Biochemist: The target is a Pasteurellaceae protein annotated as a preprotein translocase, possibly just one domain of it.

Its sequence: MKNLLKMTAIAALTFTSISAFAASQQAEEVKKFQAWEETASKKLEASFDAISVASANSNATETEAAVAAFDKQAAENVAELEALGIKSEEVSPLVSMYKEYVDAEKEVAQLILSQVKSPSLDNAGKVPEAVAKANQKDDAIDKLAEQLEEKFPAE

The starting minibinder, 88 residues long: MRRRKARGWFARKVAALDSSLLSSAVEIVKGALTEERIAELEELYEETAEYVREIPSDEEGREEFDEMLEELAEVIEELKEALEEAEQ

Structure prediction before any mutation:
Amino acid sequence: MKNLLKMTAIAALTFTSISAFAASQQAEEVKKFQAWEETASKKLEASFDAISVASANSNATETEAAVAAFDKQAAENVAELEALGIKSEEVSPLVSMYKEYVDAEKEVAQLILSQVKSPSLDNAGKVPEAVAKANQKDDAIDKLAEQLEEKFPAE
Amino acid sequence: MRRRKARGWFARKVAALDSSLLSSAVEIVKGALTEERIAELEELYEETAEYVREIPSDEEGREEFDEMLEELAEVIEELKEALEEAEQ
């Protein structure tokens, strides 16, 4: 009886401690990612609005400058994300997936610039496919973040 | 509790911008339009649709993908009508 109770208590303590620590680390990392992204996303949106304004004026020089500024903002977002120190095996894929996502957004921005410089049916037809690719990467991030929140609740 | 996507702006704004750029391209190229060019655009539509179908239909953001494809399809039909008018 005593030895069985000791073994049960040790196993429960070990499991509880490991689970609590792992959930706290991964939950903290997911929370950091999502909190950071809320602000980072607004900065990307603002830089994209500059592309929209320039392209609506058919101004290739201004559109090229706005795309360069968007690329710079995307690089700053990635640097900020890397500085969050997300390192757990379960959550770190969000970092690489975000990089792939912003790279897909940059591809779309380049296609918009190309369309302003040289309007063509071929370039116009490529934009929906490039957008679909970016949104697939967006959805993959949401799916993983949701799964991690279920597995590692923040409570 | 429902979660709002921080990244949801991209699909909405790009779809609207692309629709505007596609409409501009249609007006520019109507006079040089060919069946071959329309067929090339239809092929791109089909490839894009294949990518979008890999996204679950209940995922957040899927509606923006569907709207993008619908706008591209509308452009293709507009170009077909323009070609038929030129052949009349």

Where is the site?

Structural biologist: On a mostly helical surface, where target residues such as F48, V108, L121 and V127 lie among acidic ones, including E45, E129 and D139. Every structure and outcome here is computed, with a prediction standing in for an assay.

Biochemist: What happens to binding with R3→W, A11→L and A25→G in the binder's first helix?

Structural biologist: It is predicted to weaken. R3 has no regular partner, A11 grazes target N135, and A25 grazes target Q115, S120 and A124. The mutant has no reliable placement, so no single substitution can be blamed.

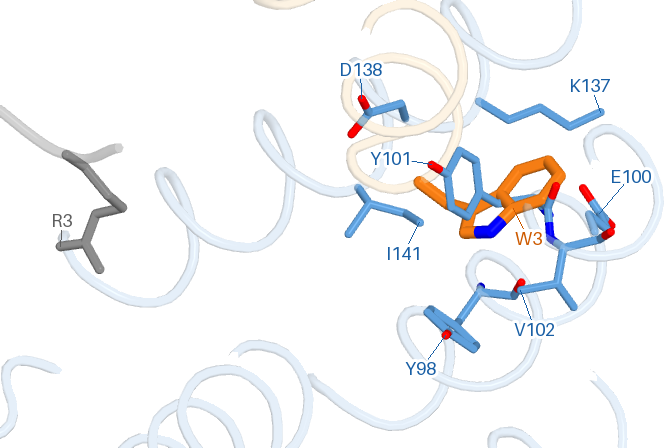
R3→W overlaid on the earlier pose near target Y101, D138 and I141, with the old side chain gray, the new one orange and target residues blue. Throughout, dashed lines are the polar contacts of just the one model drawn; the text follows the consensus of the predictions, so the two can differ.

Biochemist: How does L41→K, in the second helix, alter recognition?

Structural biologist: Predicted recognition worsens. Binder L41 rests against target L121, and with lysine the docking becomes uncertain. A charge probably suits this greasy contact poorly.

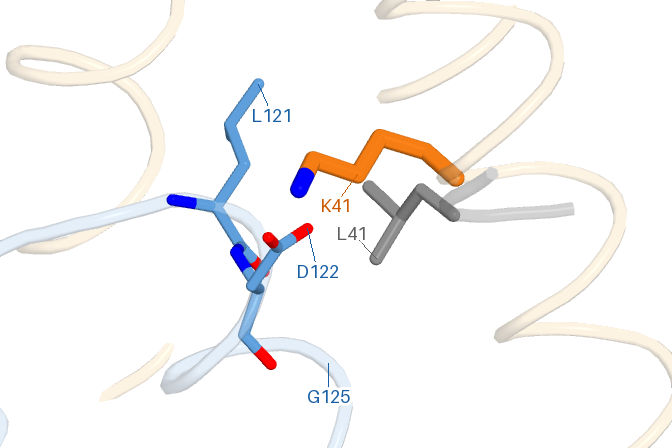
L41→K overlaid on the earlier pose, beside target L121, D122 and G125.

Biochemist: Were the first helix to carry D18→F, how would the binder fare?

Structural biologist: Likely far better, so this mutant becomes the incumbent, our best so far. Aspartate touches only target V127, while phenylalanine spans A124, V127 and P128. The ring plausibly covers a nonpolar patch where a carboxylate is costly to bury.

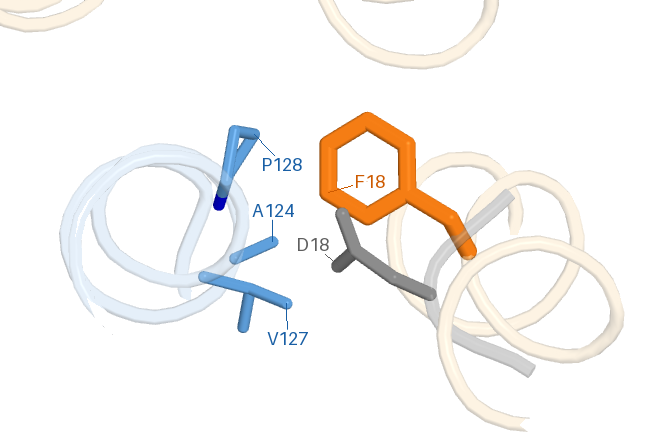
D18→F with target A124, V127 and P128.

Biochemist: I28→V in the first helix, with E59→Q in a loop, would impair recognition. True?

Structural biologist: Not true; predicted recognition holds about steady, and the incumbent stays. Valine keeps isoleucine's contact with target P119. Glutamine replaces a like-charge approach to target D139 with a hydrogen bond, yet the pair brings no clear gain.

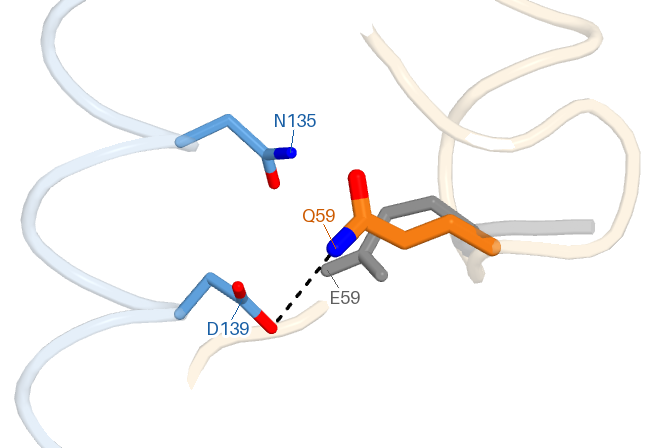
E59→Q with target N135 and D139.

Biochemist: Do T48→S and Y51→A in the second helix, together with E59→Q, undermine the incumbent?

Structural biologist: No, they are predicted to improve on it greatly, and all three carry forward. Binder S48 keeps target P128 but gives up E129, A51 adds P128 to tyrosine's contact with E129, and Q59 meets N135 instead of facing D139. Binder I28 also gains target S120 and L121. Smaller side chains may let the helix settle better, though neither is tested alone.

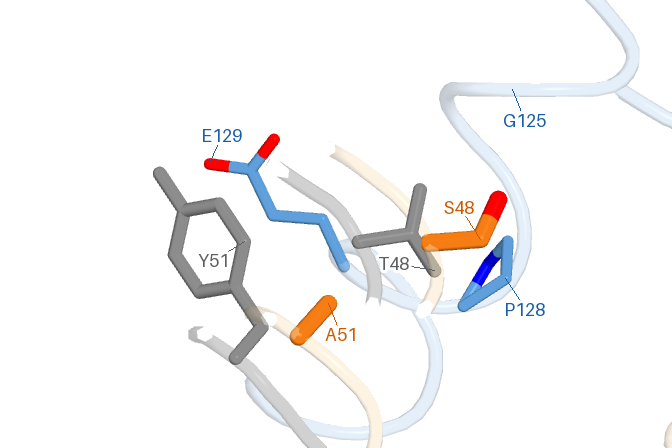
Y51→A and T48→S near target G125, P128 and E129, with the old binder overlaid on the new pose.

Biochemist: What happens to binding if we go with A6→F in the first helix?

Structural biologist: It is expected to weaken. Alanine's backbone hydrogen bond to target S41 gives way to a packing contact, the pose shifts, and binder K5 loses its salt bridges to target D138 and D139. The ring may be too bulky here.

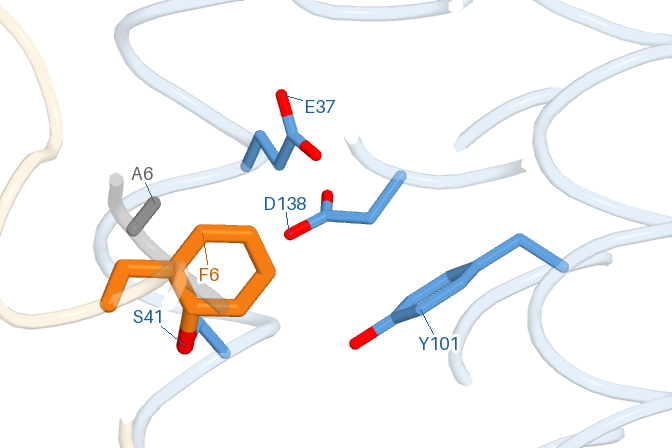
A6→F with target E37, S41, Y101 and D138.

Biochemist: How do W9→M and I28→L, both in that helix, alter recognition?

Structural biologist: Predicted recognition worsens sharply. W9 hydrogen-bonds to target S41 and lies against L44, E45 and F48, while I28 covers target P119 through L121. The mutant cannot be placed dependably; losing the large indole is a plausible but unisolated cause.

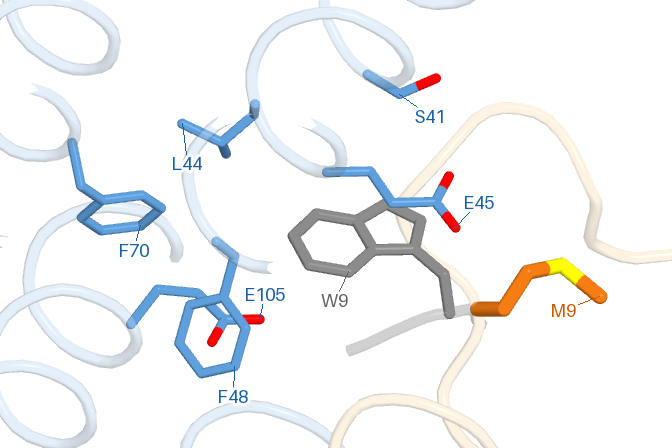
W9→M with target S41, L44, E45 and F48.

Biochemist: How would a binder carrying F18→W, I28→V and S48→T fare?

Structural biologist: Likely far worse. Tryptophan retains target V127 and P128 and adds a hydrogen bond to A124's backbone, and threonine still meets P128. Valine, however, loses isoleucine's hold on target P119 through L121. That loss may matter, but the substitutions can't be separated.

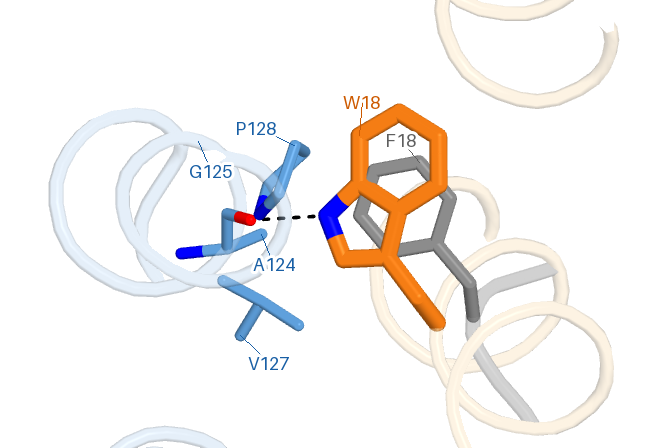
F18→W with target A124, V127 and P128.

Biochemist: L17→K, in the first helix, would impair recognition. True?

Structural biologist: True, and severely, in the prediction. Leucine nestles against target F48, S52 and I112. Lysine keeps I112 and hydrogen-bonds to S55 but abandons the others, suggesting that a polar bond cannot replace leucine's fit.

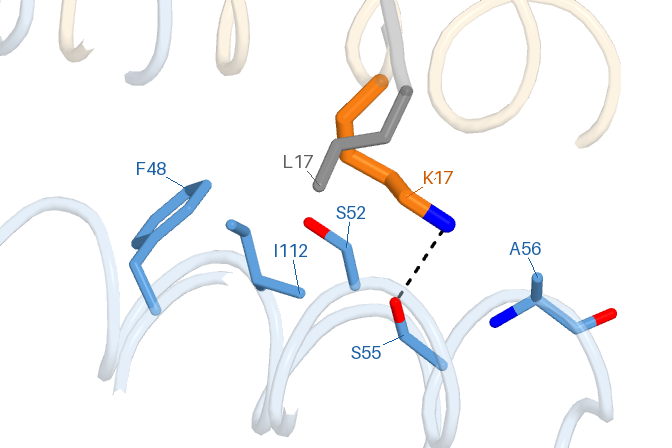
L17→K with target F48, S52, S55 and I112.

Biochemist: Does W9→H undermine what the incumbent does well?

Structural biologist: Yes, predicted binding falls steeply. Histidine only brushes target E45, giving up the hydrogen bond to S41 and the packing against L44 and F48. This substitution stands alone, and suggests the position needs tryptophan's broad ring.

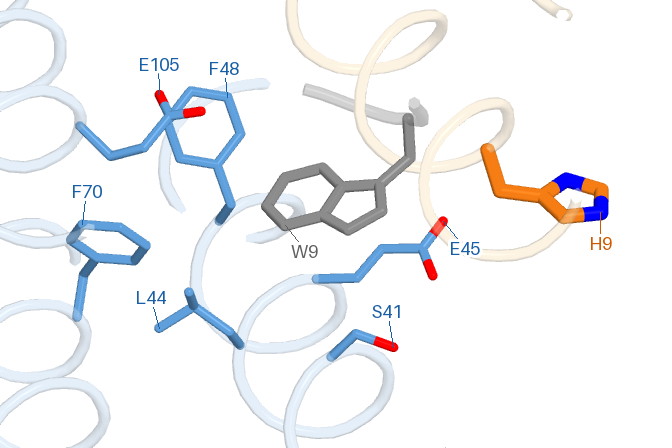
W9→H with target S41, L44, E45 and F48.

Biochemist: What happens with R3→K in the first helix and E54→K in the second?

Structural biologist: Predicted binding improves, making this the incumbent. Neither residue at binder position 3 engages the target consistently. Position 54 trades a hydrogen bond to target Q136 for a salt bridge with E129. That charge pairing is the likelier explanation, though it isn't isolated.

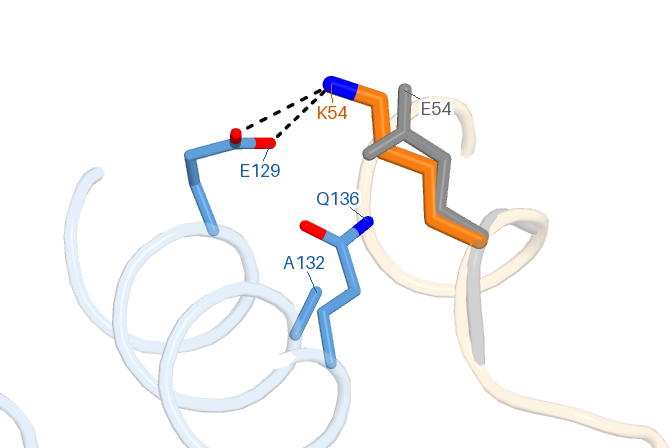
E54→K with target E129, A132 and Q136.

Biochemist: How does R12→Q, in the first helix, alter recognition?

Structural biologist: It worsens in the prediction. Arginine only skims target E45, glutamine finds no lasting partner, and binder L17 loses target I112. Positive charge may help near this acidic surface, but the contacts offer no firm explanation.

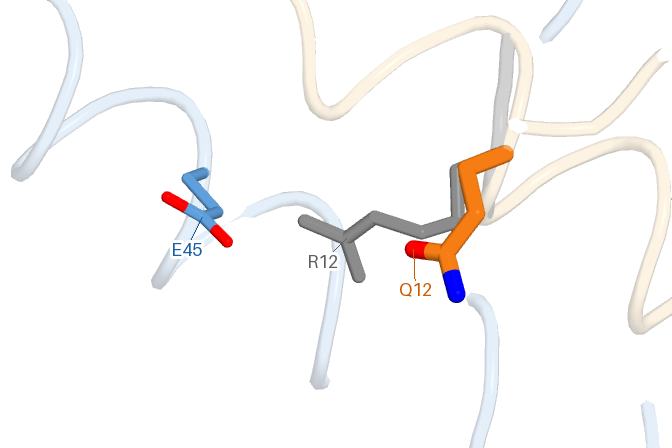
R12→Q with target E45.

Biochemist: Were the first helix to carry K5→R, A6→I and I28→V, how would it fare?

Structural biologist: Likely worse. Lysine is unengaged in the incumbent, whereas R5 forms salt bridges with target D138 and D142. I6 keeps the backbone bond to target S41 and adds E37 and E38. But V28 retains only target P119, and binder L17 loses target F48. The new contacts may not repay the lost packing.

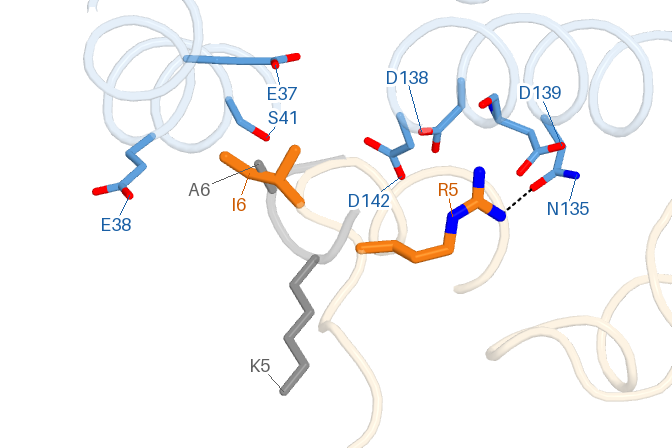
K5→R and A6→I with target E37, E38, S41, D138 and D142.

Biochemist: R2→K, near the binder's N-terminus, with K5→R and A6→I would impair recognition. True?

Structural biologist: True, as predicted. Position 2 stays unengaged, R5 pairs with target D139, and I6 touches E37 while keeping the S41 bond. Binder I28 and L41 both lose target L121. Every mutant enlarging A6 fares worse, which hints at limited room, although isoleucine is never tested alone.

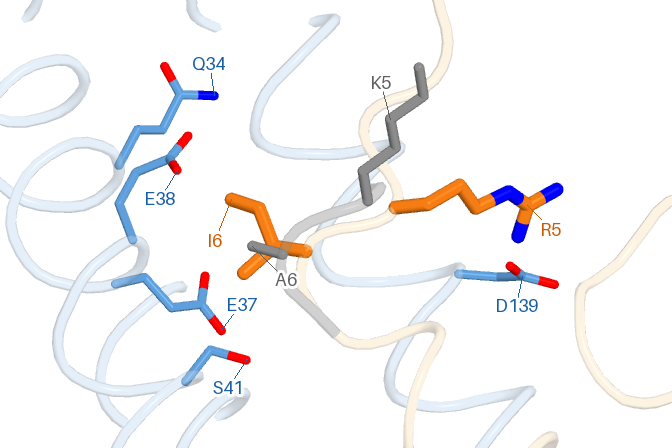
K5→R and A6→I with target E37, S41 and D139.

Biochemist: Does L17→M undermine the incumbent?

Structural biologist: Yes, the predicted loss is large. Methionine meets the same target residues as leucine, F48, S52 and I112, but binder I28 and L44 lose target L121. Local contacts don't explain this; given the lysine result, leucine's branched shape may matter beyond its hydrophobicity.

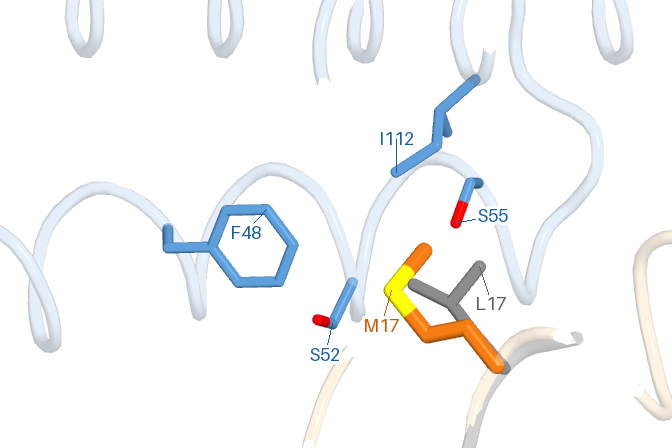
L17→M with target F48, S52 and I112.

Biochemist: Which design comes out best?

Structural biologist: The one carrying R3→K, D18→F, T48→S, Y51→A, E54→K and E59→Q. It is predicted to bind far better than the start, with a confidently modelled interface.

Its sequence: MRKRKARGWFARKVAALFSSLLSSAVEIVKGALTEERIAELEELYEESAEAVRKIPSDQEGREEFDEMLEELAEVIEELKEALEEAEQ

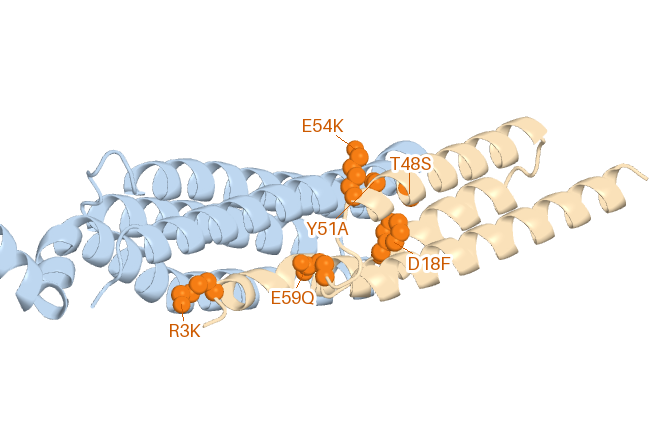
The final complex, with the target pale blue, the binder pale orange and side chains that differ from the start as orange spheres.

Biochemist: What does this target want from a binder?

Structural biologist: The predictions favor a hydrophobic stripe along the first helix: W9 and L17 around target F48, and F18 over target V127 and P128. Binder F10 and V14 complete it, though neither is varied. Nonpolar I28 and L41 cover target L121.

They also favor, in combination, small residues at binder positions 48 and 51 and a neutral one at 59. Positive side chains meet the acidic rim: binder K54 pairs with target E129, while the unvaried R7 and K13 reach target D138 and E45.

They argue against shrinking binder W9, replacing L17 even with methionine, enlarging A6, neutralising R12, or placing charge at 18 or 41. Extra polar bonds bring no predicted gain in the mutants that give up hydrophobic packing for them.